An exposed β-strand edge poses a particular chemical problem: its backbone needs hydrogen-bond partners in the correct register, while the surrounding mix of oily and charged side chains needs a complementary surface. The target here, a thioesterase from Rhodobacterales, offered such an edge to a 91-residue minibinder. All structures and binding effects below were computed, and only experiments could confirm them.

Target sequence: MTNSPALGVTDLQSILQENFADWVRALDLTVTEASPEAVELHMPLAPHLARVGGIVSGQALAALADTSMVLAAVAHAGEMRMFATTDLHTQFLRPGVGSAILCRAEVVRAGRALVFARADMREESSGKLVASATATFYAP

Starting binder: HDETRTRTATRTYTSDDGNEEVTLTITYTKDPEGIRDLRVRFDYGDDEKMPPFPFAPLVPFDFDFDDFDDDFDVDAFARSFDDNLSRYLNR

Computed backbone of the complex, before any changes:
Amino acid sequence: MTNSPALGVTDLQSILQENFADWVRALDLTVTEASPEAVELHMPLAPHLARVGGIVSGQALAALADTSMVLAAVAHAGEMRMFATTDLHTQFLRPGVGSAILCRAEVVRAGRALVFARADMREESSGKLVASATATFYAP
Amino acid sequence: HDETRTRTATRTYTSDDGNEEVTLTITYTKDPEGIRDLRVRFDYGDDEKMPPFPFAPLVPFDFDFDDFDDDFDVDAFARSFDDNLSRYLNR
Repeated sequence: MTNSPALGVTDLQSILQENFADWVRALDLTVTEASPEAVELHMPLAPHLARVGGIVSGQALAALADTSMVLAAVAHAGEMRMFATTDLHTQFLRPGVGSAILCRAEVVRAGRALVFARADMREESSGKLVASATATFYAP
Repeated sequence: HDETRTRTATRTYTSDDGNEEVTLTITYTKDPEGIRDLRVRFDYGDDEKMPPFPFAPLVPFDFDFDDFDDDFDVDAFARSFDDNLSRYLNR
């Protein structure tokens, strides 16, 4: 039952490049961990993703969270599938600063047609939680 | 003193043939300490077909957004979805 090859970091990175190309380049995302249980993405805090004072923009965090949770759903399924976001809720808990944000995402529940996921976003250097998110995906 | 303000933008997109519809609802909550949350919801009605691509809440970087300032424009953010939803509906 668990003998199917798991999607790895390289597999998910390729999916990012091929299916999210137009806006992925602006976020410069790297998949750093991949398993059926969770994925982790690294987003560097380039100047265009930050506002005055070096604080990461909320829109960048929301995009990071959605992307990470979609990839978590793909990794959980073990294959490339087209998931459509039906609800994305991002909560902003602390100003994000430093050199990068790490986003860890996981599937909370995978039903027949709906997938529920969550993500936590932390500053790379401090480990402080800057944002958290939940999403619902439709998986026909 | 600690007032929470909520703003909502709703946009409805209809296919050229009039047979399919999607409603986008964006809710943005802010208090005096800053932005608290952002919620994006898509309602596809009774259509069993789903978009062939994930709808991420992409921010077109050519929009004039200040996401942690008082100037966040939820209506402009909602409009940034126009091209993606139009392509979905007329696929």

The binder's third strand paired with target residues Thr86 through Phe92, and a long loop after it spread over the neighbouring surface. Each mutant was made from, and compared with, the best design so far.

The first mutant was F42H+F53Y. Binder Phe42, in the pairing strand, made a backbone hydrogen bond with target Thr86, while Phe53 in the loop rested on target Met82. Computed binding went down. His42 kept the pairing and touched target Thr85 and Thr86, but Tyr53 only grazed target Phe83. Lost loop packing may have been the cost, though neither substitution was isolated.

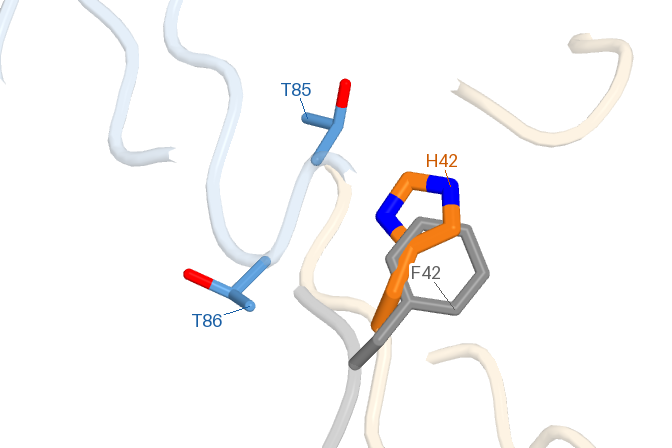
F42H beside target Thr85 and Thr86, with the old side chain gray, the new one orange and target residues blue. Only one of the repeated predictions is pictured each time, with dashes for its possible hydrogen bonds; the text follows the consensus of the predictions, so the two can differ.

F42Q+L58I changed the same strand position along with loop residue Leu58, which lay against target Trp23. The pair was predicted to be harmless. Gln42 preserved the backbone bond, and Ile58 had no lasting contact, suggesting that neither original side chain was essential.

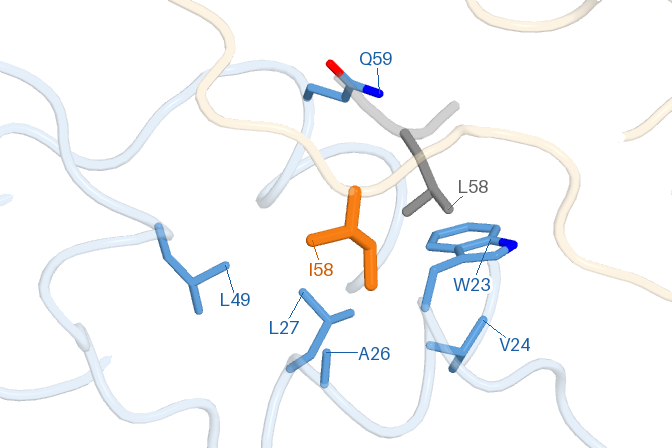
L58I near target Trp23, Leu27 and Gln59, with the old binder overlaid on the new pose.

D67P replaced a loop aspartate that only brushed target Arg51. Computed binding went up, and this became the best design so far. Pro67 settled against target Gly58 and Phe92, and binder Phe65 gained packing and a backbone hydrogen bond with that glycine. Proline restricts backbone motion, so it may have steadied this stretch while adding nonpolar surface.

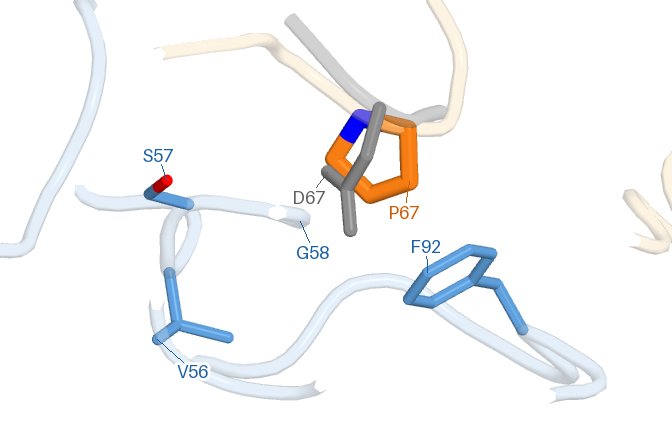
D67P near target Gly58 and Phe92, with the old binder overlaid on the new pose.

In F42S+V59R+D66E, the binder residues replaced were Phe42, paired with target Thr86; loop Val59, touching target Gln59; and loop Asp66, with no regular partner. The combination was predicted to be very harmful. No reliable bound arrangement emerged, so contacts could not explain the loss.

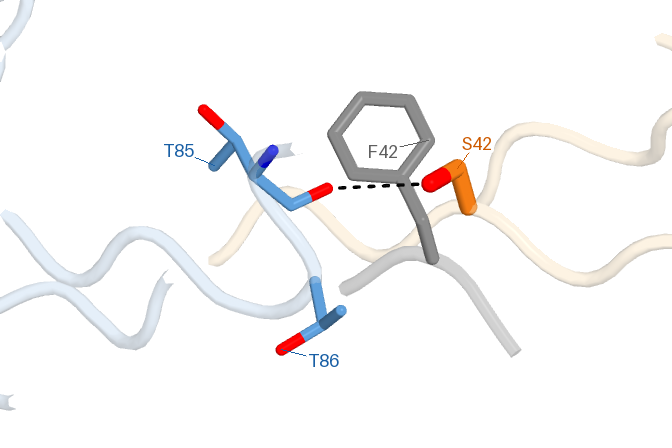
F42S with target Thr85 and Thr86.

F42H+F77Q combined the strand histidine with a substitution in the binder's helix, where Phe77 leaned on target Gln59. Computed binding fell. His42 still paired with target Thr86 and added a hydrogen bond to the Thr85 backbone, whereas Gln77 lost touch with the target. Removing the helix's aromatic ring was a plausible cause, but histidine could not be cleared.

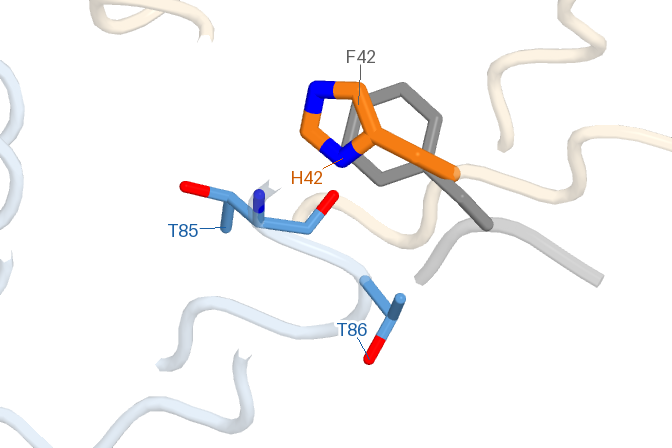
F42H next to target Thr85 and Thr86.

P57Y+F68Y altered two loop residues: Pro57, against target Trp23, and Phe68, across target Phe92 through Pro95. Predicted to be helpful, both substitutions were carried forward. Tyr57 met target Phe20, and Tyr68 hydrogen-bonded to the backbone of target Leu93 and Arg94. Either the new aromatic contact or the added polar bonds could have contributed.

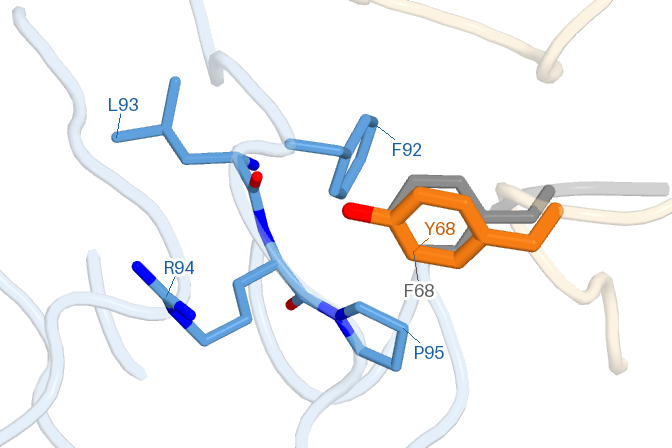
F68Y beside target Phe92, Leu93, Arg94 and Pro95.

F53V shortened a loop side chain that skimmed target Phe83, Ala84 and Thr85. Computed binding stayed about level, and the substitution was not kept. Val53 formed a backbone hydrogen bond with target Thr85, perhaps offset by binder Pro52 leaving target Met82.

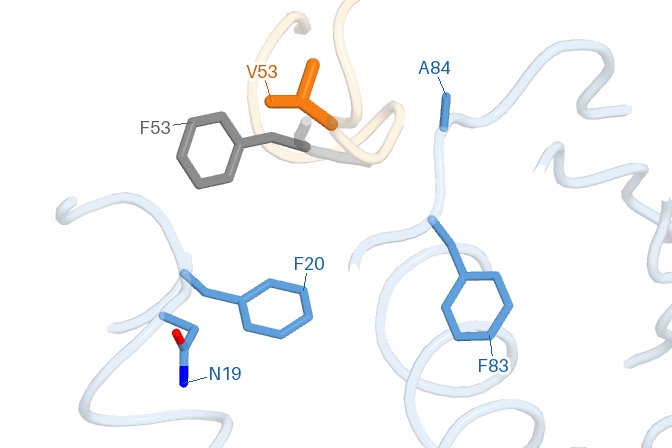
F53V near target Asn19, Phe20, Phe83 and Ala84.

F65W enlarged the loop ring that sat against target Gly58, Gln59 and Phe92. This was predicted to be harmless, without benefit. Trp65 retained the Gly58 and Phe92 contacts but not those to Gln59, so the larger ring apparently found nothing extra to hold.

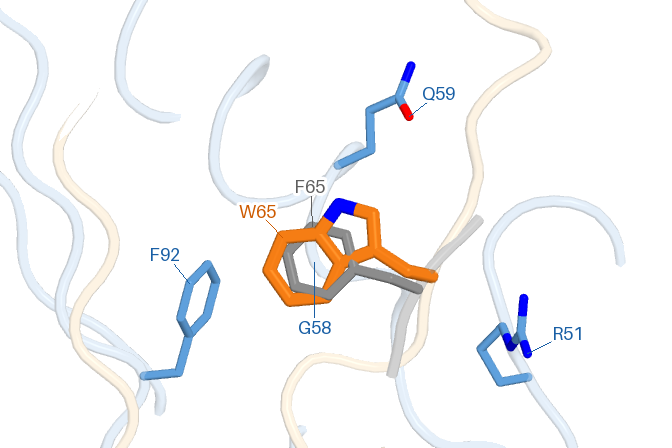
F65W among target Arg51, Gly58, Gln59 and Phe92.

R39L removed a strand arginine that touched target His89 and formed a salt bridge with target Asp87. There was little change in computed binding. Leu39 still covered that histidine, and binder Arg41 came against the aspartate. Exposed salt bridges compete with water, which may be why this one seemed dispensable.

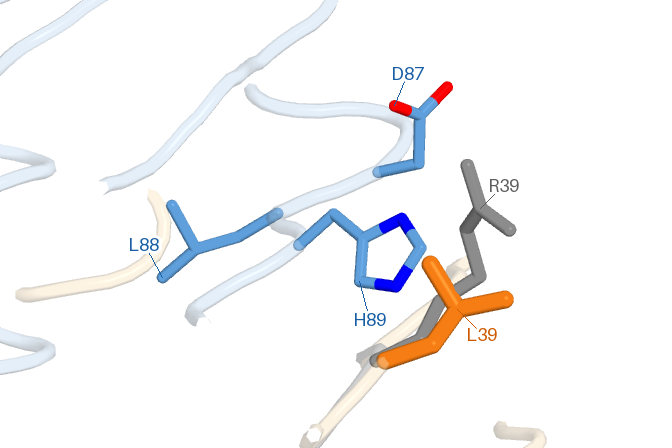
R39L opposite target Asp87, Leu88 and His89.

P54T+D64P+Y68E replaced three loop residues. Pro54 had touched target Phe20 and Val70, Asp64 had formed a salt bridge with target Arg51, and Tyr68 had covered target Arg94 and Pro95. Computed binding dropped sharply, and the binder could not be placed with confidence. Lost nonpolar surface or altered loop geometry were possible reasons, with no contacts available to check them.

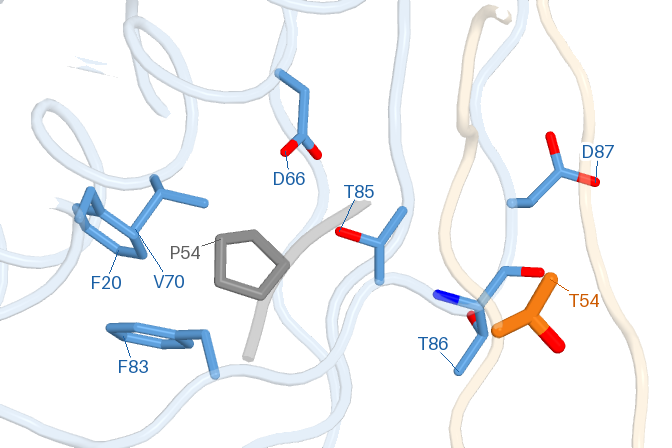
P54T near target Phe20 and Val70, with the mutant overlaid on the earlier design's pose.

D47I+F53V changed loop Asp47, which had no stable target contact, together with the loosely engaged binder Phe53. Computed binding rose, giving a new best design so far. Ile47 reached target Tyr138, Val53 again bonded to the backbone of target Thr85, and binder Pro52 gained target Phe83 and Ala84. Since F53V alone had been neutral, the hydrophobic isoleucine probably made the difference, by itself or in cooperation with valine.

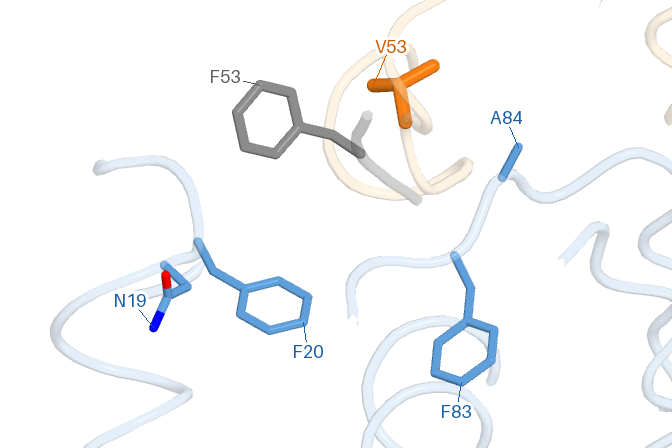
F53V with target Asn19, Phe20, Phe83 and Ala84.

V40Y+F65T involved strand Val40, paired with target Leu88, and loop Phe65, seated on target Gly58, Gln59 and Phe92. This mutant was predicted to be harmful. Tyr40 added packing on that leucine, but Thr65 lost both the ring's contacts and the backbone bond to the glycine. Disturbing this loop attachment seemed the likelier cause.

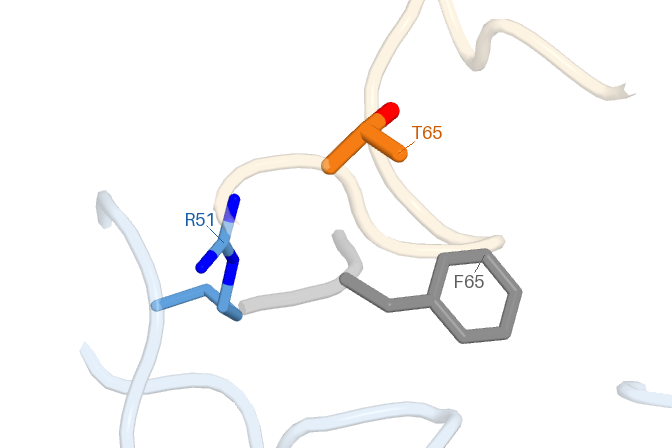
F65T near target Arg51, with the old binder overlaid on the new pose.

A56L+D62N+F65I again replaced binder Phe65, along with two other loop residues. Ala56 had touched target Ala63 and bonded through its backbone to target Trp23 and Asp66, while Asp62 had scarcely reached target Gln59. Computed binding held roughly steady. Leu56 spread onto target Trp23 and Val24, and both Asn62 and Ile65 made backbone hydrogen bonds to target Gln59. These may have compensated for the missing ring.

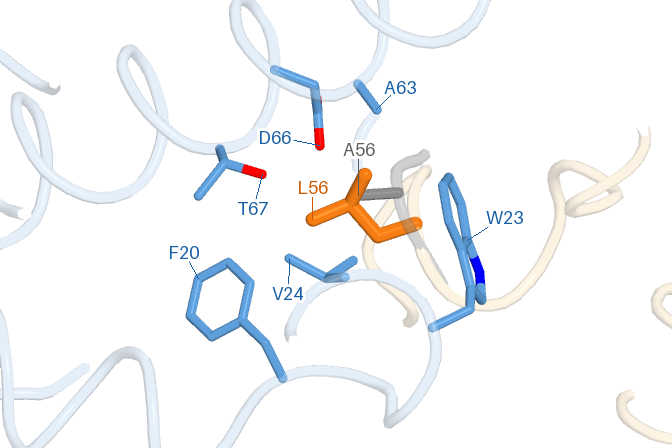
A56L among target Trp23, Val24, Ala63 and Asp66.

I35L+F61H+Y68F spanned strand and loop. Ile35 had lightly touched target Phe92 and Leu93, Phe61 had rested on target Trp23 and Ala26, and Tyr68 had hydrogen-bonded to the target backbone from Phe92 to Arg94. The set was predicted to be helpful and was retained. Leu35 engaged target Leu93, His61 lay against target Asp22 and Trp23, and Phe68 covered target Phe92 through Pro95. A polar ring may have suited the nearby aspartate, although credit could not be divided. The tyrosine's hydrogen bonds were apparently unnecessary.

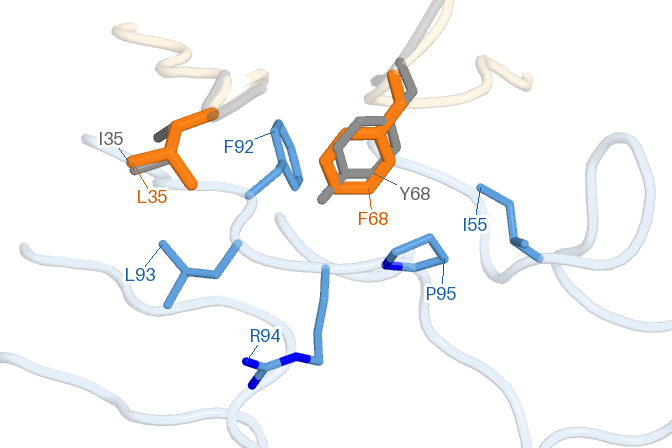
Y68F and I35L around target Phe92, Leu93, Arg94 and Pro95.

V53Y+A56K+H61M changed three loop residues whose backbones bonded to the target: Val53 to Thr85, Ala56 to Trp23 and Asp66, and His61 to Gln59. Computed binding went down steeply. All those bonds disappeared, leaving Lys56 and Met61 on target Trp23 and Tyr53 hardly in contact. Larger side chains may have kept the loop backbone from approaching closely.

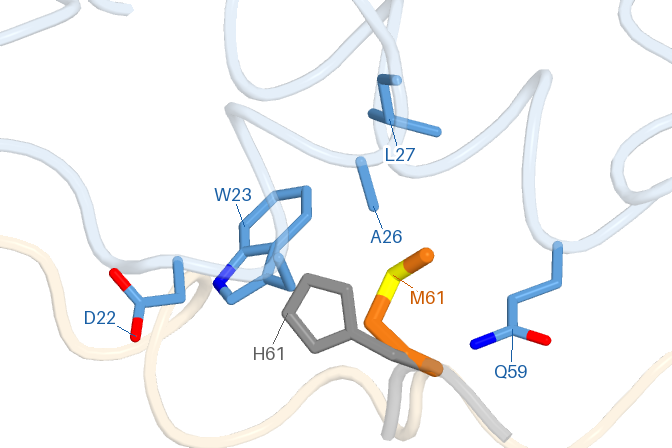
H61M near target Asp22, Trp23 and Gln59.

P52F+P54W exchanged two loop prolines for aromatics. Pro52 had lain on target Met82 through Ala84 and Pro140, and Pro54 on target Phe20 and Met82. The exchange was predicted to be harmful. Phe52 kept most of its partners and Trp54 reached more, including target Asn19 and Val70, so the contacts did not readily explain this. Lost proline rigidity was one possibility.

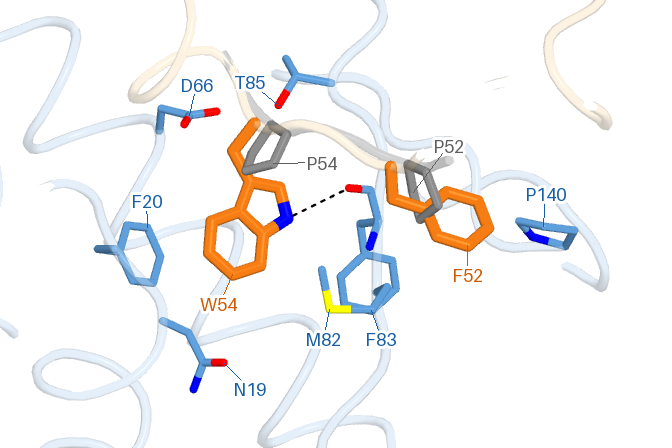
P54W and P52F near target Phe20, Met82, Phe83 and Pro140.

Y44L+F55R+V59W replaced strand Tyr44, just reaching target Thr85; loop Phe55, nestled among target Ala62, Ala63, Asp66, Thr85 and Leu88; and loop Val59, on target Trp23 and Gln59. A large fall in computed binding followed. Leu44 made no lasting contact, Arg55 lay toward target Phe20 and Val70, and Trp59 took over target Ala62 and Leu88. A charged side chain probably fitted the largely nonpolar Phe55 site poorly, and tryptophan may have added to the rearrangement.

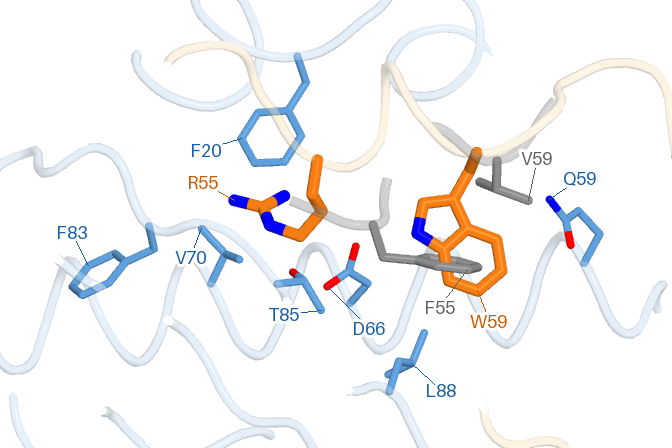
F55R and V59W among target Phe20, Gln59, Asp66, Thr85 and Leu88.

D64Y replaced a loop aspartate that touched target Val52 and Ser57 and hydrogen-bonded to target Gln59. It was predicted to be harmless but was not adopted. Tyr64 made only glancing contacts, suggesting that the aspartate's interactions had contributed little.

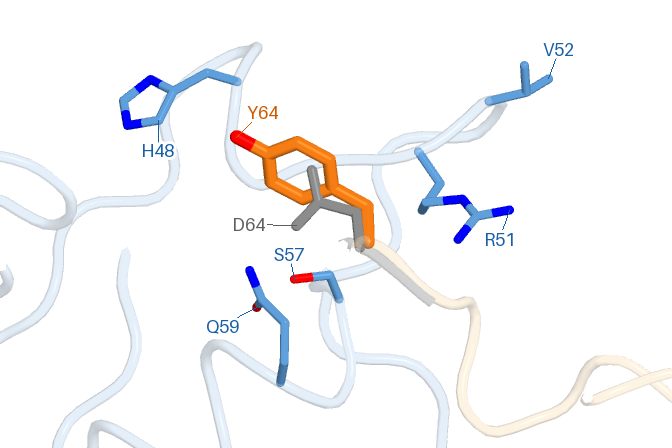
D64Y near target Arg51, Val52, Ser57 and Gln59.

The best design overall came from the I35L+F61H+Y68F mutant. It differed from the start by I35L+D47I+F53V+P57Y+F61H+D67P, with far better computed binding and a confidently predicted interface.

Its sequence: HDETRTRTATRTYTSDDGNEEVTLTITYTKDPEGLRDLRVRFDYGDIEKMPPVPFAYLVPHDFDFDPFDDDFDVDAFARSFDDNLSRYLNR

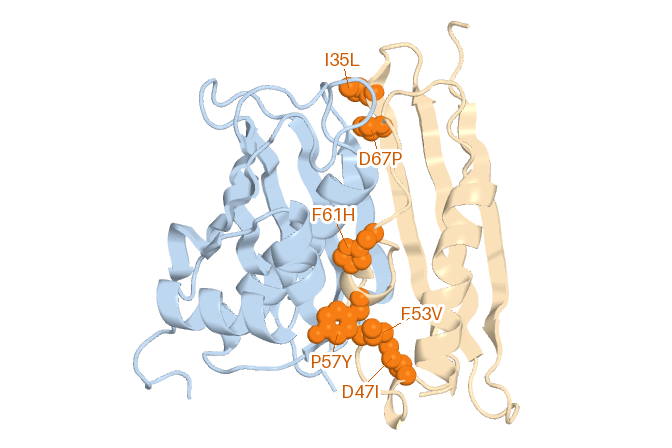
The final complex, with the target pale blue, the binder pale orange and side chains that differ from the start as orange spheres.

For this target, the predictions favored a paired strand supported by a close-fitting loop. Binder Arg36, Leu38, Val40 and Phe42 supplied backbone bonds to target Phe92, Thr90, Leu88 and Thr86, and binder Val53 extended the pairing to Thr85. Some strand side chains were negotiable, including Arg39 and Phe42.

In the loop, the preferred design placed phenylalanines at 55, against target Ala62 and Leu88, and at 65 and 68, around target Phe92. It used prolines at 52, 54 and 67, with Pro67 the clearest single gain, and a hydrophobic residue at 47 for target Tyr138. Binder Leu35, Tyr57 and His61 were favored as parts of combinations. The predictions argued against trading binder Phe55 or the ring at 68 for a charge, putting a small polar residue at 65, placing tyrosine at 53 or lysine at 56, and replacing the prolines at 52 and 54, although each of these warnings came from mutants with several substitutions.